Side-chain swaps in a nanobody against a thioesterase

A tryptophan on a beta strand was the most distinctive residue of the site, which stretched from a sheet to a neighbouring helix on a thioesterase from Gammaproteobacteria. All structures and outcomes here were computed, with effects on binding inferred from predicted complexes rather than measured.

Target sequence: MYSQTIQPRFNETDALGHINNTVVAAWFEGCRDPLFRLFTPELNPAQWRLILAKFSVEFHAELFYGEPVEIRTWVSRVGTSSFDVSQQAWQLGKHCASGVAVMVHYDFNAKQSAALTETLKAQLLAL

Starting nanobody: QVQLQESGGGLVQAGGSLRLSCAASGNSFSTYNMGWYRQAPGKEREFVAAISSLGSTVYADSVKGRFTISRDNAKNTVYLQMNSLKPEDTAVYYCASIGYDYWGQGTQVTVSS

Here is the predicted structure of the unmutated complex.
């Protein structure tokens, strides 16, 4: 598990002063870079080797502008060619949102899924 | 924020079995990926096995088919069942948590021929 701190922006609030729900999904995506570097160390899109197959976000409490948000990220499952990225958003010690992204290791030249090596699986679980 | 304590090491004859335990204290054990490493004298610490928060497992090639990692989230405990032990398995075994930021003190396993 690693964590990253996000400072909410004023333009990310809705008319009620709450962080827009779609912003949380964008924060989760932006916090996956350490995972992406295991497959594409320079984050070069031309050498990308991952597909997002599915993601979900659950909202447990409202997030507010003016206070930092901690995004916690870890790999919760590894399969043959896919893995689950679990994420949580925390503000002021409160668990406000949860996310799961299903990532697929993919060979874009062969246009098919590619196995995760045992080394990659271990590296994913060690993040 | 997490404290880890290994137990279950000892002396065993080749072909024998041992079960290592790793007791974790602290919050949110169920979100941690857990692992076992080992270090023989004069060698670098090497990966043995890992288990994800949801129970996915990974093994080093040298232990596949002989060792089984498991977890009990209700007891905040990770296990390493070691079967068909060989003299080459002689090492100090360390339990570790997510990112390997938290380490136990280690438990000695000695396999005699």
């Amino acid at each position: 598990m690693y964590s990253q701190t996000i400072q909410p922006r004023f333009n990310e609030t809705d008319a009620l002063g709450h962080i827009n729900n779609t912003v949380v999904a964008a924060w989760f995506e932006g916090c996956r870079d350490p995972l992406f570097r295991l497959f594409t160390p320079e984050l070069n899109p031309a050498q990308w080797r991952l597909i997002l197959a599915k993601f979900s976000v659950e909202f447990h409490a409202e997030l507010f502008y003016g206070e930092p948000v901690e995004i916690r990220t870890w790999v919760s499952r590894v399969g043959t060619s896919s893995f689950d990225v679990s994420q949580q958003a925390w503000q002021l010690g409160k668990h406000c949102a949860s996310g799961v992204a299903v990532m697929v290791h993919y060979d874009f030249n062969a246009k098919q899924s590619a196995a995760l090596t045992e080394t990659l699986k271990a590296q994913l679980l060690a993040l | 924020q997490v404290q880890l304590q290994e137990s279950g090491g000892g002396l065993v004859q080749a072909g024998g079995s041992l079960r290592l335990s790793c007791a974790a204290s602290g919050n949110s054990f169920s979100t941690y990926n857990m692992g076992w490493y080992r270090q023989a004298p004069g060698k670098e610490r090497e990966f043995v096995a890992a288990i994800s928060s949801l129970g996915s497992t990974v093994y080093a090639d040298s232990v596949k088919g002989r060792f089984t990692i498991s977890r009990d989230n209700a007891k905040n405990t990770v296990y390493l069942q070691m079967n068909s032990l060989k003299p080459e398995d002689t090492a100090v075994y360390y339990c570790a948590s997510i990112g390997y930021d938290y380490w136990g003190q280690g438990t000695q396993v000695t396999v005699s021929s």

Numbering ran sequentially along each chain, without an antibody scheme. The nanobody's CDR1 loop met target Trp74, Val75 and Leu125, while CDR2 followed the strand from Trp74 to Val78 and reached the helix. CDR3 touched target Met1 and Ala126, and framework residues Phe47 and Lys64 met target Ala122 and Glu118. Each design was made from, and compared with, the best so far, called the baseline. All swaps were in the nanobody.

1. The CDR2 swap p.Ser52Ile ranked far lower than the starting nanobody. Serine had hydrogen-bonded to the backbone of target Ser76 and nestled against Ser76 and Leu125. With isoleucine, the complex could not be modelled reliably, probably because a bulky side chain without a hydroxyl suited neither the space nor the bond.

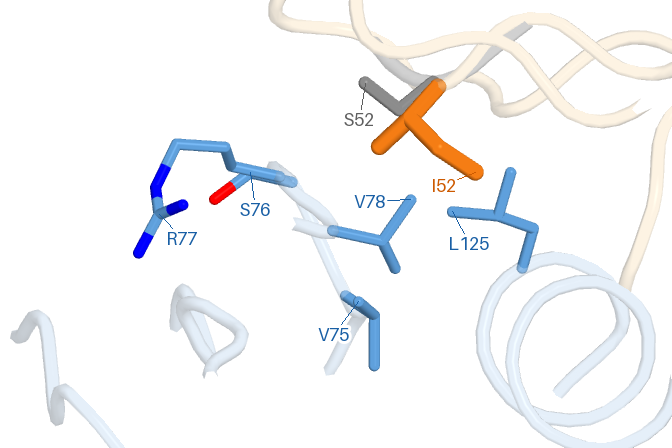
The p.Ser52Ile variant laid onto the baseline pose, with the old side chain gray, the new one orange, and target residues including Ser76 and Leu125 blue. The close-ups each come from a single predicted structure, whose polar contacts are dashed; the text counts only contacts that most of the models share.

2. With p.Tyr32Arg in CDR1, the modelled interface deteriorated sharply. The nanobody's placement became uncertain, although the tyrosine had made no consistent contact with the target, so lost contacts did not explain the result.

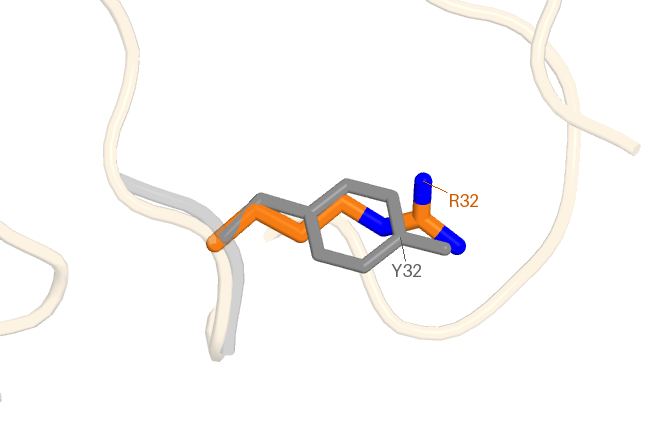
The p.Tyr32Arg variant laid onto the baseline pose, with no target residue near enough to draw.

3. The design carrying p.Gly99Ser in CDR3 was predicted to bind much more weakly. Glycine had shared a backbone hydrogen bond with target Ala126, whereas the serine variant found no dependable position. The loop may have needed glycine's small size or conformational freedom.

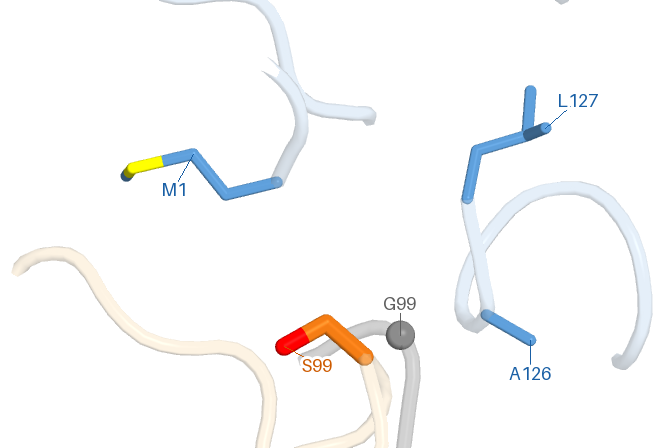
The p.Gly99Ser swap beside target Met1, Ala126 and Leu127.

4. Together, p.Thr31Ile and p.Tyr32Arg ranked far lower. Thr31 had rested against target Trp74 and made a backbone hydrogen bond to it, but the new complex was too uncertain to interpret. Arg32 alone had already produced such a drop, so little could be concluded about isoleucine.

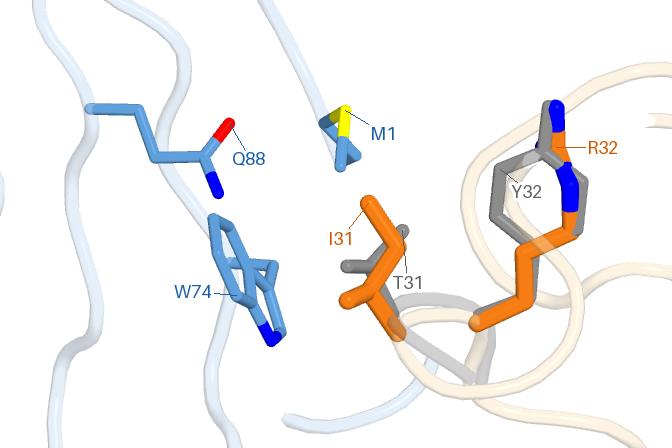
The p.Thr31Ile and p.Tyr32Arg variant laid onto the baseline pose near target Met1, Trp74 and Gln88.

5. Together, p.Ser28Asp and p.Thr31Ile ranked higher, and both entered the baseline. Ile31 kept the packing and backbone hydrogen bond with target Trp74 and also reached Met1, two nonpolar partners suited to a hydrocarbon side chain. Position 28 had no lasting contact before or after. Isoleucine was thus the likelier contributor, though this design did not separate the swaps.

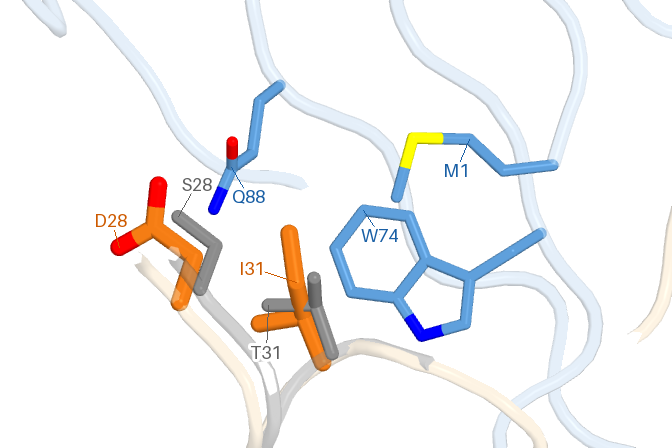
The p.Thr31Ile and p.Ser28Asp swaps with target Met1, Trp74 and Gln88.

6. Combining p.Asn33Phe with p.Ser56Glu made the modelled interface deteriorate greatly. Asn33 had hydrogen-bonded to the target backbone at Val75 and Leu125, bridging strand and helix. Ser56 had lain against target Arg77 and Val78 and bonded to the latter's backbone. No trustworthy arrangement emerged with the larger replacements, and either could have been responsible.

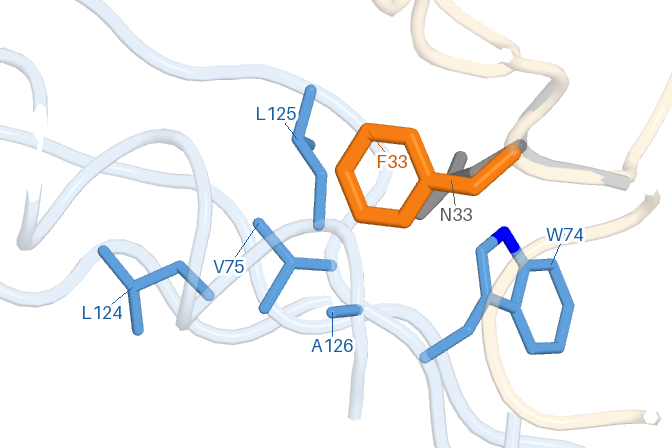
The p.Asn33Phe swap laid onto the baseline pose near target Trp74, Val75 and Leu125.

7. The CDR2 swap p.Ser53Asn gave a design predicted to bind more weakly. Like serine, asparagine hydrogen-bonded to target Trp74, and it added packing against Trp74 and Ser76. However, nanobody Ser52 lost contact with target Leu125, and nanobody Leu54 lost its backbone hydrogen bond with Ser76. The extra bulk apparently displaced its neighbours.

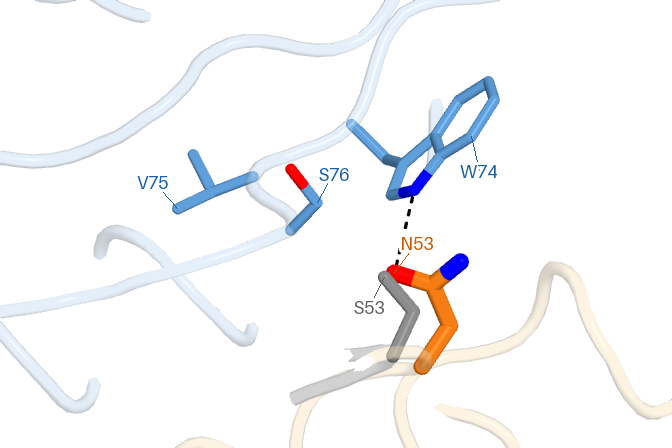
The p.Ser53Asn swap beside target Trp74, Val75 and Ser76.

8. At the same position, p.Ser53Val ranked far lower. Valine had no hydroxyl to replace serine's bond to target Trp74, and the nanobody could not be placed with confidence. The two replacements suggested that this position needed both small size and hydrogen bonding.

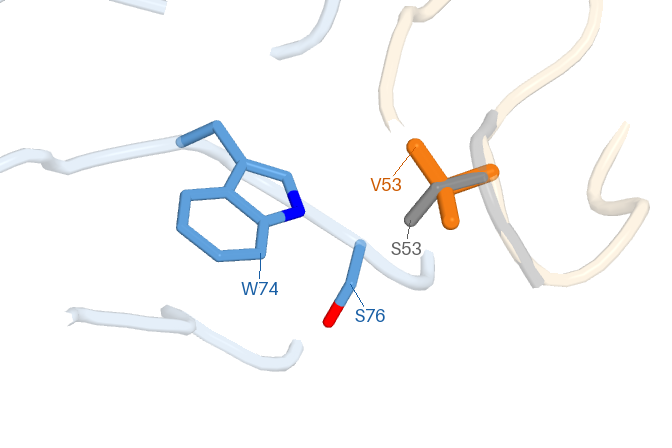
The p.Ser53Val swap beside target Trp74 and Ser76.

9. With p.Ile31Ala and p.Gly99Ala, the modelled interface deteriorated. Ala31 only grazed target Met1 and Trp74, where isoleucine had packed. Gly99, by now only lightly touching target Ala126 and Leu127, gave way to an alanine that brushed Met1, and nanobody Ile98 lost its contact with target Leu125. Reduced nonpolar packing was a plausible cause, but the cost could not be divided between the swaps.

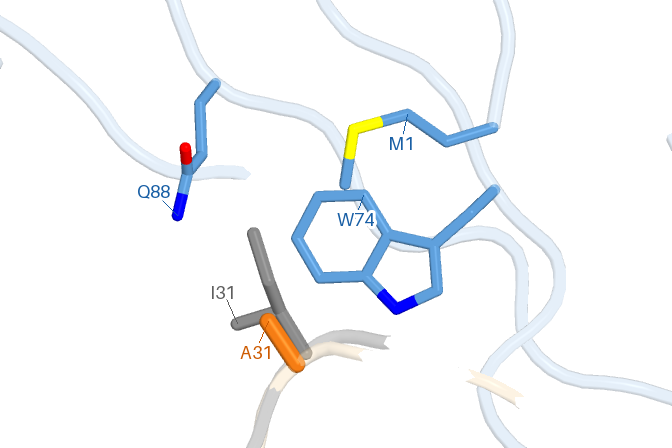
The p.Ile31Ala swap with target Met1, Trp74 and Gln88.

10. A design with p.Val58Asn in CDR2 was predicted to bind far more weakly. Valine had leaned on Lys121 and Ala122 of the target helix, and asparagine left the binding mode unresolved. A polar amide was probably a poor match for alanine's methyl group and lysine's hydrocarbon stem.

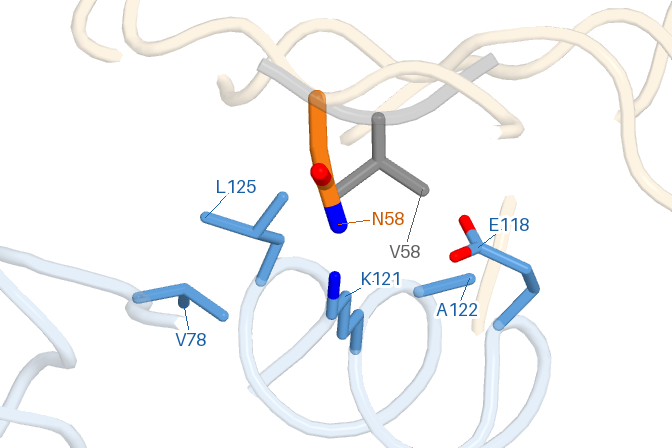
The p.Val58Asn swap near target Lys121, Ala122 and Leu125.

11. The swap p.Tyr32Leu left the ranking essentially unchanged and was not kept. Both side chains only skimmed target Met1. The aromatic ring therefore seemed dispensable, and the earlier result with arginine may have reflected its charge or length.

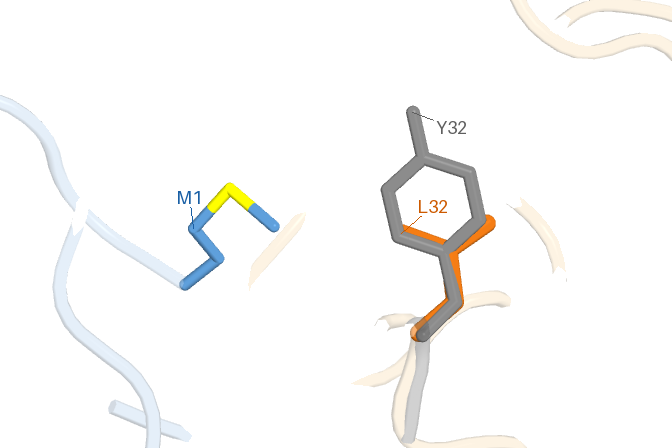
The p.Tyr32Leu swap beside target Met1.

12. The pair p.Ile31Val and p.Val58Asp ranked far lower. Ile31 had covered target Met1 and Trp74, and Val58 had met Lys121 and Ala122, but the variant yielded no reliable complex. The asparagine result made a charge at position 58 the stronger suspect, although shortening residue 31 could have contributed.

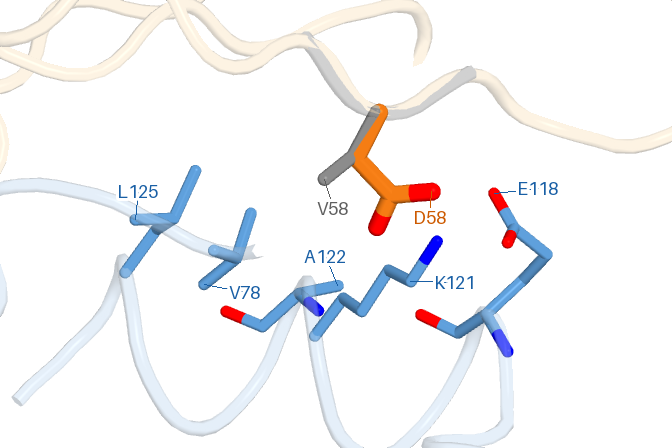
The p.Val58Asp swap laid onto the baseline pose near target Glu118, Lys121 and Ala122.

13. With p.Ile98Leu in CDR3, the modelled interface improved, and this design became the baseline. Both isomers packed against target Leu125 and Ala126, so the contacts alone did not explain the gain. Moving the branch away from the backbone may have eased the fit on this nonpolar end of the helix.

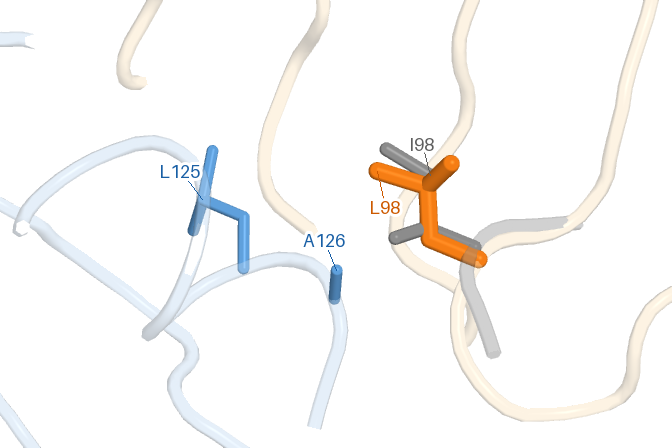
The p.Ile98Leu swap beside target Leu125 and Ala126.

14. The reversion p.Ile31Thr ranked far lower. Isoleucine's packing on target Met1 and Trp74 and its backbone hydrogen bond disappeared, leaving threonine without a stable contact, and nanobody Ser52 stopped packing against target Ser76. This single swap showed the value of Ile31 in this baseline. Threonine had reached Trp74 in the starting nanobody, so its effect appeared to depend on the other swaps.

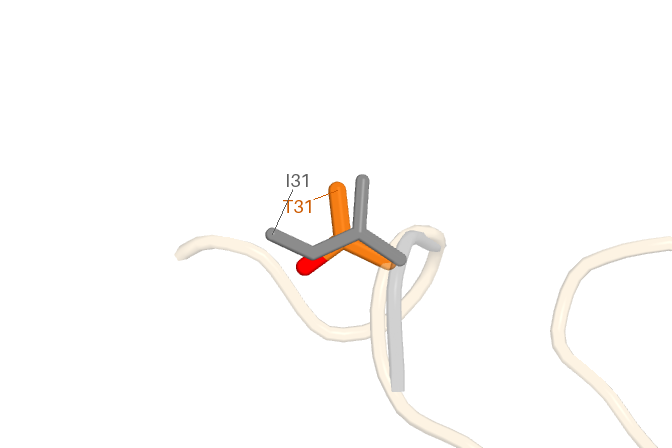
The p.Ile31Thr swap, with the baseline nanobody laid onto the new pose and no target residue near enough to draw.

15. The CDR3 swap p.Tyr100Phe ranked about level with the baseline, which was retained. Either ring lay against target Met1, suggesting that the tyrosine hydroxyl added little.

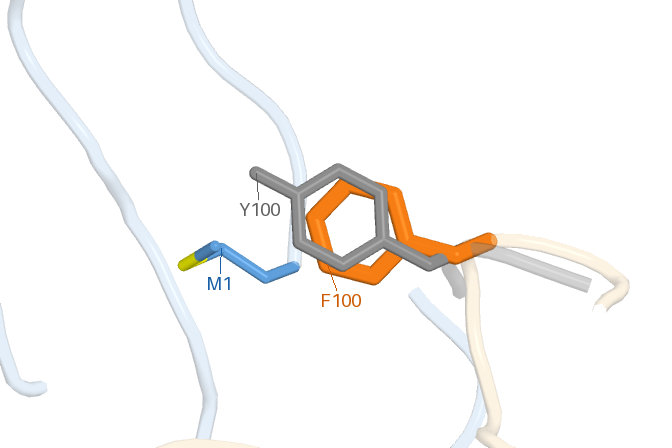
The p.Tyr100Phe swap beside target Met1.

16. The design with p.Tyr100Lys was predicted to bind more tightly and became the baseline. Lysine packed against target Met1 as tyrosine had, presumably through its methylene chain. The unchanged partner left the gain unexplained. Attraction to nearby target Glu70 was conceivable, but no salt bridge was seen.

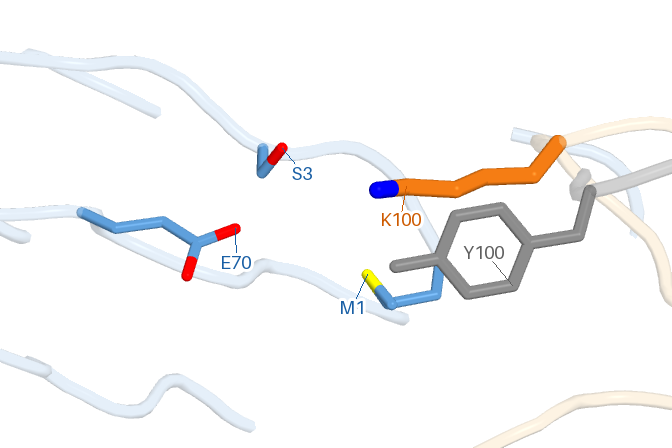
The p.Tyr100Lys swap with target Met1, Ser3 and Glu70.

17. After p.Ile51Pro in CDR2, the modelled interface deteriorated severely. Isoleucine had made only glancing contact with target Leu125, yet the proline variant had no convincing placement. Proline, with its constrained ring and missing amide hydrogen, probably distorted the backbone leading into nanobody Ser52 and Ser53.

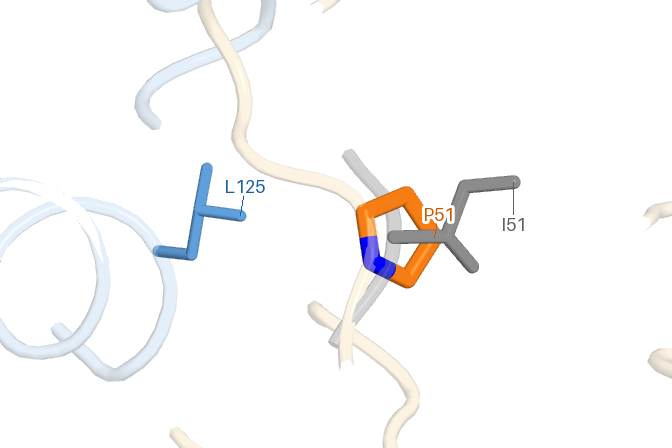
The p.Ile51Pro variant laid onto the baseline pose beside target Leu125.

The best design overall was design 16, carrying p.Ser28Asp, p.Thr31Ile, p.Ile98Leu and p.Tyr100Lys. It ranked far higher than the starting nanobody, and its interface was predicted with confidence. In that model, Asp28 formed a salt bridge with target Arg72, and Leu98 shared a backbone hydrogen bond with target Met1. Neither contact had appeared when those swaps were first made.

Final nanobody: QVQLQESGGGLVQAGGSLRLSCAASGNDFSIYNMGWYRQAPGKEREFVAAISSLGSTVYADSVKGRFTISRDNAKNTVYLQMNSLKPEDTAVYYCASLGKDYWGQGTQVTVSS

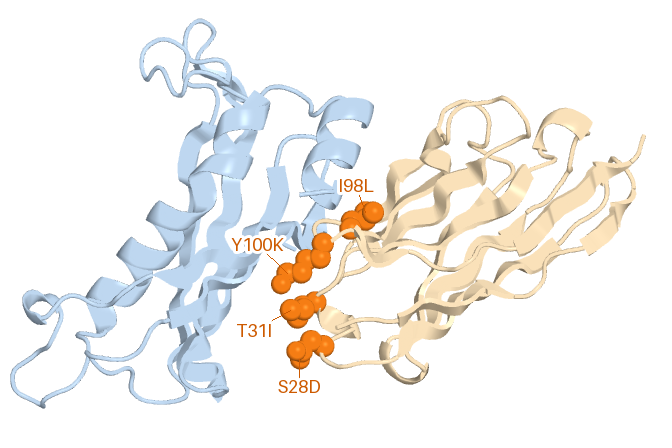
The whole final complex, with the target pale blue, the nanobody pale orange, and side chains that differ from the start as orange spheres.

The predictions favored a binder with a compact polar centre and nonpolar packing around it. At the centre, Asn33, Ser52 and Ser56 hydrogen-bonded to the target backbone, Ser53 bonded to target Trp74, and the Leu54 backbone paired with target Ser76. Around them, the preferred residues were isoleucine at 31 against target Trp74 and Met1, valine at 58 against Lys121 and Ala122, and leucine at 98 against Leu125 and Ala126. Glycine was favored at 99, and lysine over either aromatic residue tried at 100. Asp28 and Lys64 supplied salt bridges to target Arg72 and Glu118, though neither was tested alone. The changes to avoid, by these predictions, were added bulk at 52, 53 or 99, polar residues at 31 or 58, arginine at 32, proline at 51, and enlarging 33 and 56 together.